Side-chain requirements for a nanobody against a NIPSNAP family protein

A protein surface that mixes exposed hydrocarbon with charged and amide groups poses a chemical problem: a binder must cover the nonpolar parts without depriving their polar neighbours of water or hydrogen-bond partners. The site examined here, on a NIPSNAP family protein from Hyphomicrobiales, was of this kind, with helical alanines and leucines lying among glutamate, glutamine and arginine residues. Nothing was measured in the laboratory, and every structure and every effect of a mutation came from computational prediction.

The target sequence was: MILEERDYHIVPGRIAEFIATYEQLGLKIQTEILGGFIGHFICDIGELNHVVALWRYETIADREERRARMLAHPGWQTYLEAIKGMIERQNIRILKPTAISPMV

The starting nanobody (VHH) sequence was: QVQLVESGGGLVQAGGSLRLSCAASGFTLSDYLTGWYRQAPGKQRELVAAITRSGILIYADFVEGRFTISRGNAKNTVYLQMNSLSVEDTAVYYCATVREDYGNNLDSYWGQGTQVTVSS

Predicted structure:
């Protein structure tokens, strides 16, 4: 398995709007197509105005195929238009579990 | 100026074929996911087929092997070859592009559509 961490740097003051818009327009599309939803978090202490999403995939190829289907979904284009200007930057990490990880 | 222009629609008998073209100007199509979508009267717009930047092909289940999407990078054009057409394929067909993996730099362009009418 692999774990994808998606770290979204949200424009200060727009966190609640971003999360609400994602729940309304993006979440169902992503969970139905990507499949491996682990969690959606805010940074409560430290680097404020970050939203972190965690996704599980079997392989890099599986991730690429699923994300392509998500991007092609017409509702995803609607979601991206609705959040235009809310994200300053995003970073990703593709992670593999170590032997001590309970997630394998 | 950025523009997508669809062509190749028209009236065709059931069992026939059409080839749709989507020509882009003002940007490079191969930097985007490009898709064909359709909308019949009273129905929601639905994905028909898409091709990603890297060449991954996506087809809706209803296509059932009848349609083929391809990209001609030298002509900055995406094609939809439609074979074995049935009356249920009657719709306005739209070409659209979207940038992969960008929330802040979303570029999404739509063409004006081309009508496909399949007669029995």
């Amino acid at each position: 398995m692999i774990l994808e961490e998606r770290d979204y740097h949200i424009v200060p003051g727009r966190i609640a709007e971003f999360i609400a818009t994602y729940e309304q327009l993006g979440l169902k599309i992503q969970t139905e197509i990507l499949g491996g939803f682990i969690g959606h978090f805010i940074c409560d202490i430290g680097e404020l105005n970050h939203v972190v999403a965690l996704w599980r995939y079997e392989t890099i190829a599986d991730r690429e195929e699923r994300r392509a289907r998500m991007l092609a979904h017409p509702g995803w284009q609607t979601y991206l238009e609705a959040i235009k200007g809310m994200i300053e930057r995003q970073n990703i990490r593709i992670l593999k579990p170590t032997a001590i990880s309970p997630m394998v | 100026q950025v523009q997508l222009v669809e062509s190749g629609g028209g009236l065709v008998q059931a069992g026939g074929s059409l080839r749709l073209s989507c020509a882009a100007s003002g940007f490079t199509l191969s930097d985007y996911l490009t898709g064909w979508y359709r909308q019949a009267p009273g129905k929601q717009r639905e994905l028909v087929a898409a091709i990603t930047r890297s060449g991954i092909l996506i087809y809706a289940d209803f296509v059932e092997g009848r349609f083929t999407i391809s990209r001609g990078n030298a002509k900055n054009t995406v094609y939809l070859q439609m074979n074995s057409l049935s009356v249920e394929d009657t719709a306005v067909y739209y070409c659209a592009t979207v940038r992969e993996d960008y929330g802040n730099n979303l570029d999404s362009y739509w063409g004006q559509g081309t009508q496909v009418t399949v007669s029995s």

Residues were numbered sequentially along each chain, not by an antibody scheme. Each mutant carried one nanobody mutation and was compared with its parent, the best design up to that point.

(1) S108L, in CDR3, was predicted to be beneficial. Serine had only grazed target Q77, and leucine did the same, so the contacts did not explain the gain. A longer side chain may have filled the edge of the interface better. The mutation was carried forward.

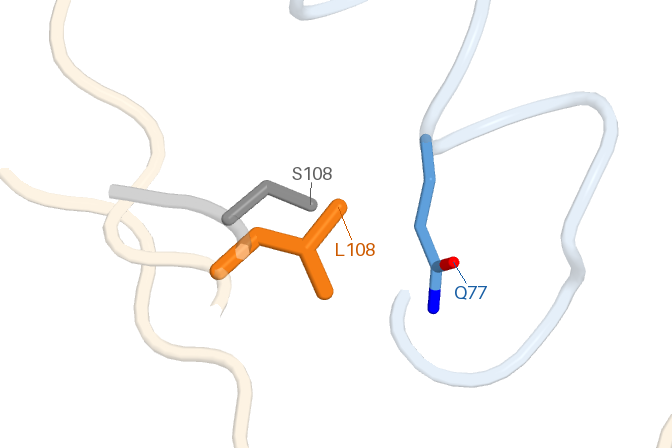
S108L is shown beside target Q77, with the old side chain in gray, the new one in orange and the target in blue. Each close-up shows one of several predicted models, with close polar atoms joined by dashes; the text counts only contacts that most of the models share.

(2) With Y102P, also in CDR3, computed binding went down. Tyrosine had made marginal contact with target Q90, whereas the proline's backbone formed a hydrogen bond to it. Proline restricts backbone geometry, which may have cost the loop more than the new bond returned. Tyrosine was kept.

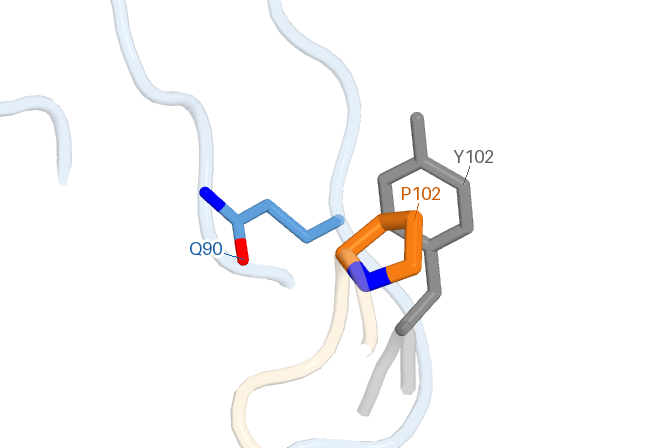
Y102P is shown with target Q90.

(3) The CDR2 mutation I58L was predicted to be neutral. Both isomers rested against target A68 and R69, suggesting that this helical patch accepted an aliphatic side chain with either branching pattern. The parent was retained.

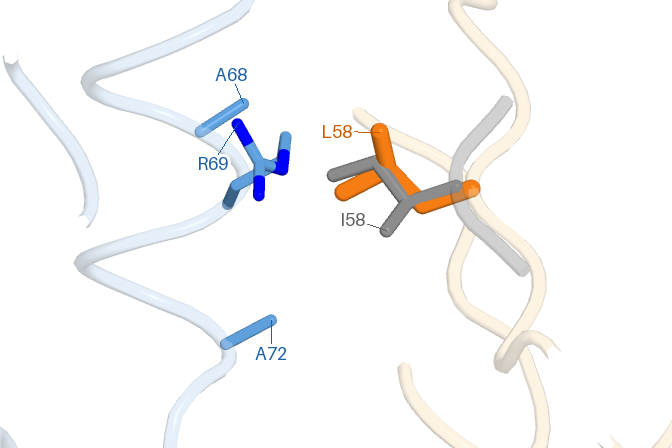
I58L is shown with target A68, R69 and A72.

(4) L108F made predicted binding far weaker. Where leucine had brushed target Q77, phenylalanine lay against target E81. Nanobody L106 lost its own contact with that glutamate, while nanobody W110 gained one with target Q77. The rigid ring was possibly too bulky for this part of CDR3 and disturbed its neighbours' packing. Leucine stayed.

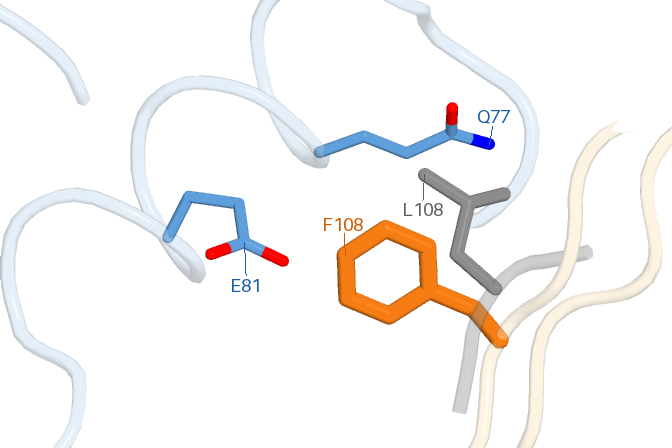
L108F is shown with target Q77 and E81.

(5) Computed binding was essentially unchanged by N104H in CDR3. Histidine leaned on I87, in a target loop, just as asparagine had. The site apparently had room for a ring but drew no advantage from it, and the mutation was not kept.

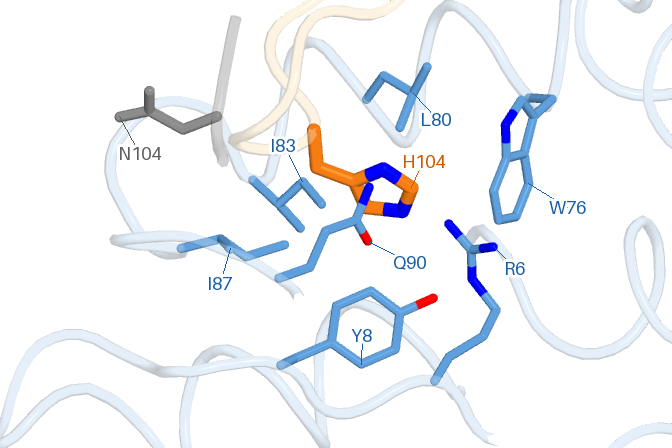
N104H is shown among target R6, Y8, W76, L80, I83, I87 and Q90.

(6) V98I, near the start of CDR3, sent computed binding sharply down. Valine had sat against target L71, and isoleucine reached A72 as well. However, nanobody L33 lost its contact with target A72, and framework Y37 lost both its packing against target P74 and its hydrogen bond to target Q77. New hydrogen bonds from nanobody T52 and S54 to target E64 did not compensate. One extra methylene in a snug position seemed enough to shift the nanobody on the helices, and valine was retained.

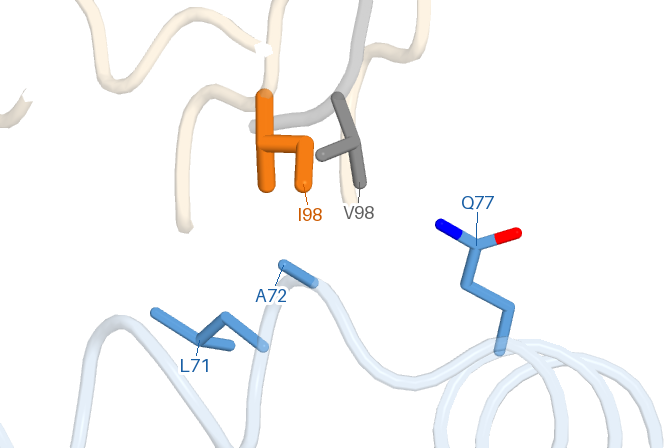
V98I is shown with target L71, A72 and Q77.

(7) N104Q was predicted to be harmless. The longer amide preserved the contact with target I87, so additional reach appeared to offer nothing at this CDR3 position. Asparagine remained in the parent.

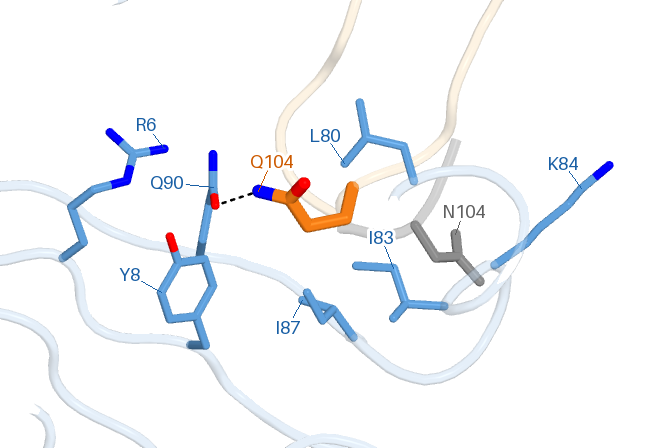
N104Q is shown among target R6, Y8, L80, I83, K84, I87 and Q90.

(8) Predicted binding was weaker with I58Q. Glutamine still lay against target R69, but exchanged isoleucine's packing against target A68 for a hydrogen bond to that residue's backbone. Elsewhere, nanobody Y37 gained packing with target Q77, and nanobody L106 parted from target E81. Since leucine had been tolerated here, nonpolar coverage probably mattered more than a hydrogen bond from an amide that had to shed water. The mutant was discarded.

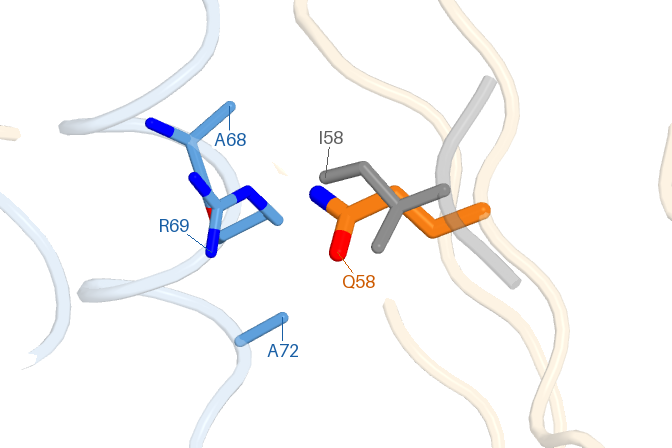
I58Q is shown with target A68, R69 and A72.

(9) In CDR1, L33I was predicted to be deleterious. Leucine had covered target L71 and A72, while isoleucine covered A68 and L71. Because size and hydrophobicity hardly changed, shape was the likely cause, with branching close to the backbone fitting this helix less well. Leucine was kept.

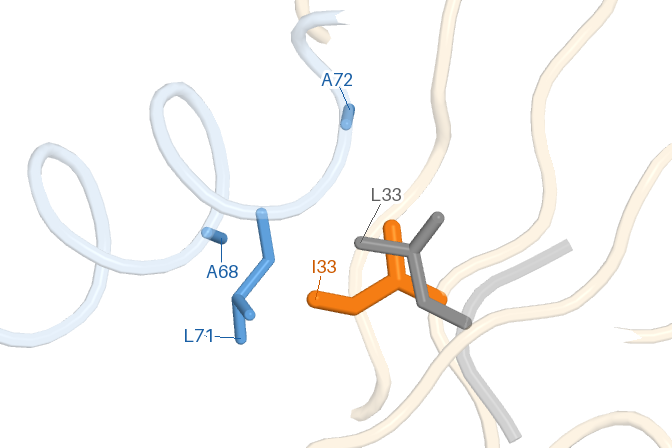
L33I is shown with target A68, L71 and A72.

(10) N104G left predicted binding about where it was. Removing the side chain gave up the packing against target I87 and left only faint contact with target L80 and Q90. Together with the histidine and glutamine mutants, this suggested that the side chain made little net contribution. The parent was unchanged.

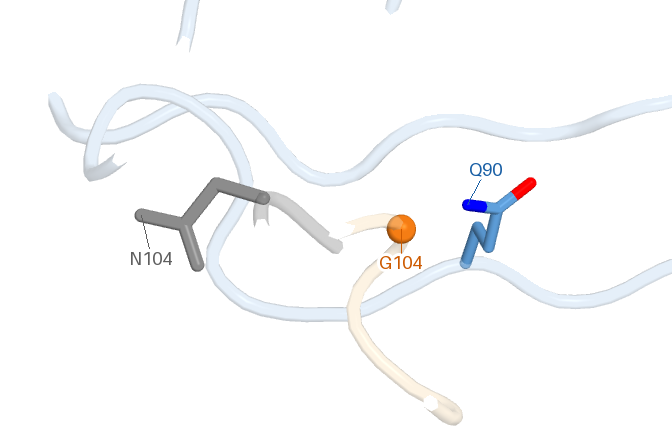
N104G is shown near target Q90, with the old nanobody laid onto the new pose.

(11) The predicted effect of L108Q was neutral. Glutamine replaced leucine's glancing contact with target Q77 by a hydrogen bond to target E81. Hydrophobicity was therefore apparently not essential, and the four residues compared here pointed to a preference for a flexible side chain of medium size. Leucine remained in place.

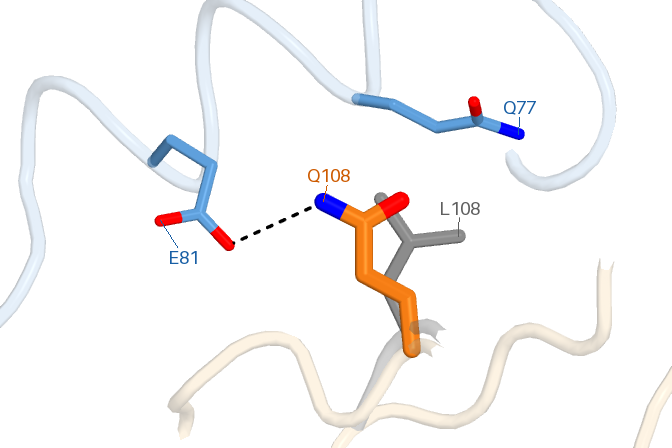
L108Q is shown with target Q77 and E81.

(12) Computed binding went up with T52S in CDR2. Threonine and serine both only skimmed target A68, so the contacts offered no clear reason. Dropping the methyl group while keeping the hydroxyl may have let the loop settle more easily beside the helix. This mutant, which also carried S108L, became the parent.

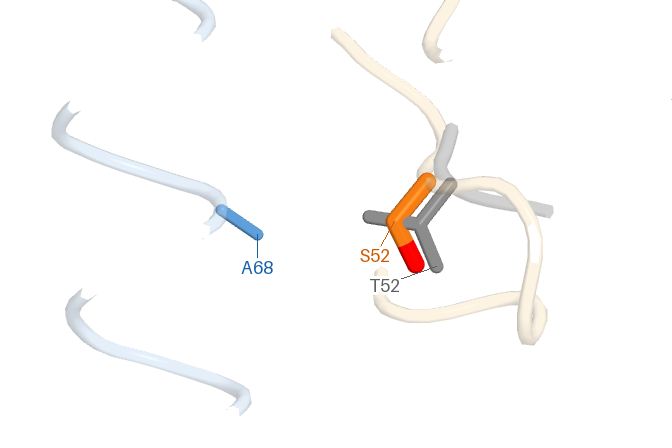
T52S is shown with target A68.

(13) Y102R made no appreciable difference to computed binding. In the current parent, tyrosine lay against target Q90, whereas arginine engaged it through a hydrogen bond between the two backbones. Nanobody L108 lost the packing it had by then acquired with target Q77. An aromatic ring thus seemed dispensable, consistent with proline's penalty arising from its backbone constraints. Arginine was not adopted.

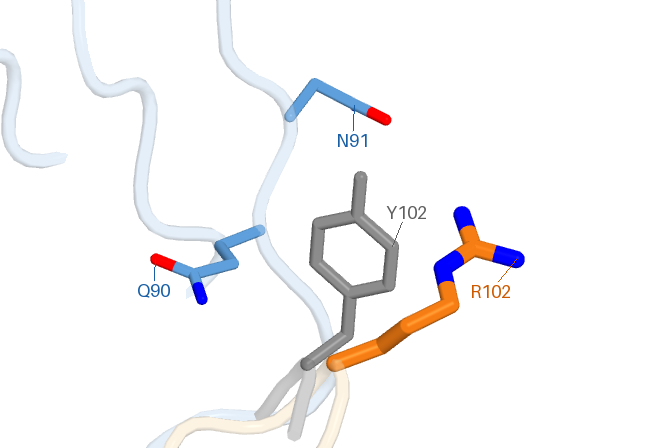
Y102R is shown with target Q90 and N91.

(14) G103L, in CDR3, was predicted to be helpful. Glycine had made only slight contact with target I87, R89 and Q90, but leucine settled against R89 on the target strand. Nanobody L106 also gained packing with target Q77 as nanobody L108 lost it. Arginine has a hydrocarbon stem beneath its charged tip, which could have given leucine a suitable surface. The mutation joined the parent.

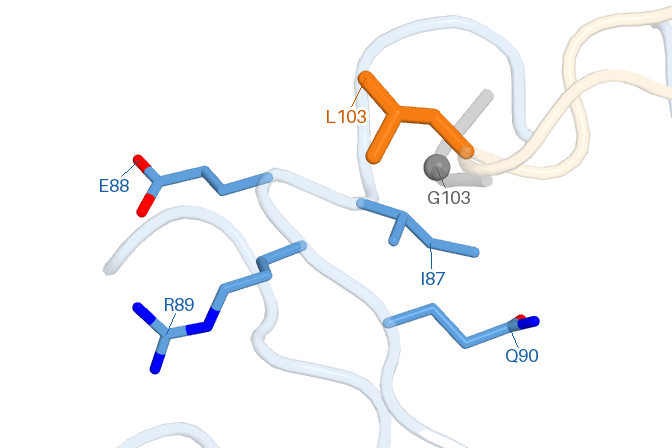
G103L is shown with target I87, E88, R89 and Q90.

(15) With R53T in CDR2, predicted binding held steady. Neither arginine nor threonine made a persistent contact with the target, which probably explained why losing a long, charged side chain mattered so little. Arginine was retained.

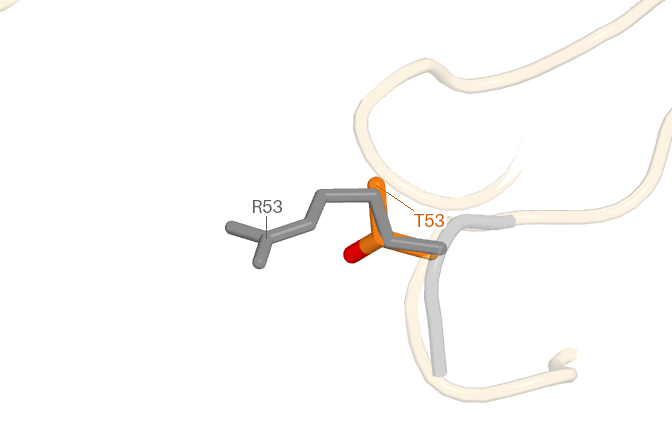
R53T is shown with no target residue close enough to be drawn.

(16) L106H, in CDR3, was predicted to be harmful. Leucine had spanned target Q77, L80 and E81, of which histidine kept only L80. Nanobody L108 took over the other two, but the loop lost packing elsewhere: nanobody E100, L103 and N104 parted from target L80, R89 and I87, respectively. The flat, polar ring seemed a poor substitute for an aliphatic anchor that helped seat the loop, and it was rejected.

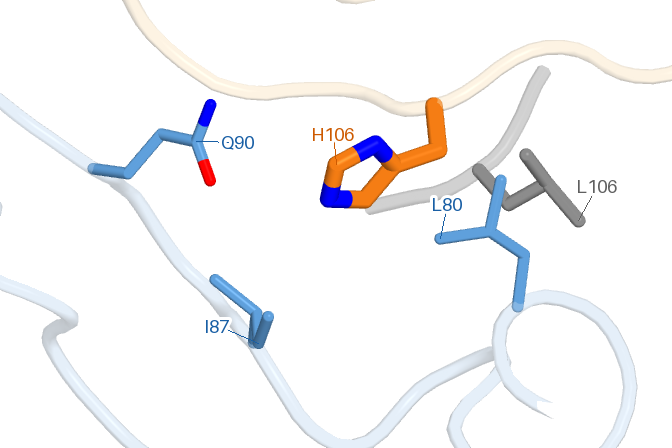
L106H is shown with target L80, I87 and Q90, with the old nanobody laid onto the new pose.

The best design overall was mutant 14, which combined T52S, G103L and S108L. Its predicted binding was far stronger than that of the starting nanobody, and its interface was modelled with confidence.

Its sequence was: QVQLVESGGGLVQAGGSLRLSCAASGFTLSDYLTGWYRQAPGKQRELVAAISRSGILIYADFVEGRFTISRGNAKNTVYLQMNSLSVEDTAVYYCATVREDYLNNLDLYWGQGTQVTVSS

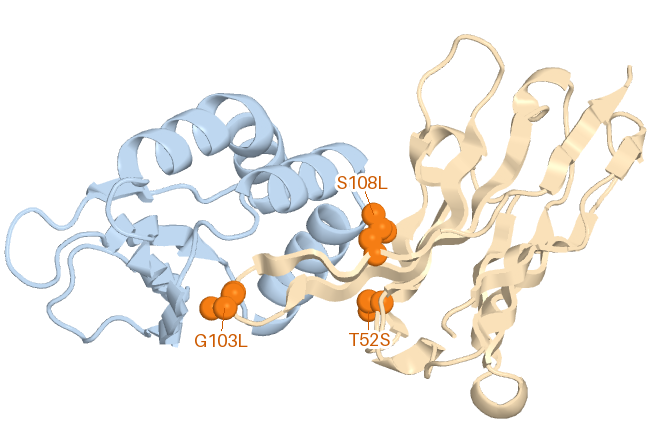
The whole final complex is shown with the target in pale blue, the nanobody in pale orange and the side chains that differ from the start as orange spheres.

Taken together, the predictions favored closely fitted aliphatic side chains along the target's helices. On the nanobody, these were leucine at 33 over target A68, L71 and A72, valine at 98 against target L71 and Q77, isoleucine or leucine at 58 over target A68 and R69, and leucine at 106 across target Q77, L80 and E81. Nanobody Y37 added hydrogen bonds to target Q77 and the A72 backbone, and nanobody L47, I56 and E100 added packing, although none of these four was varied.

Around this core, the predictions favored leucine at nanobody position 103 against target R89, serine over threonine at 52, and leucine or glutamine at 108. Positions 53 and 104 tolerated every substitution tried, and 102 accepted tyrosine or arginine. The changes to avoid, as modelled, were isoleucine at 33, proline at 102, polar replacements at 58 and 106 and, above all, extra bulk at 98 or an aromatic ring at 108. At this site, a new hydrogen bond was no guarantee of stronger predicted binding, and side-chain size and shape appeared to be the better guide.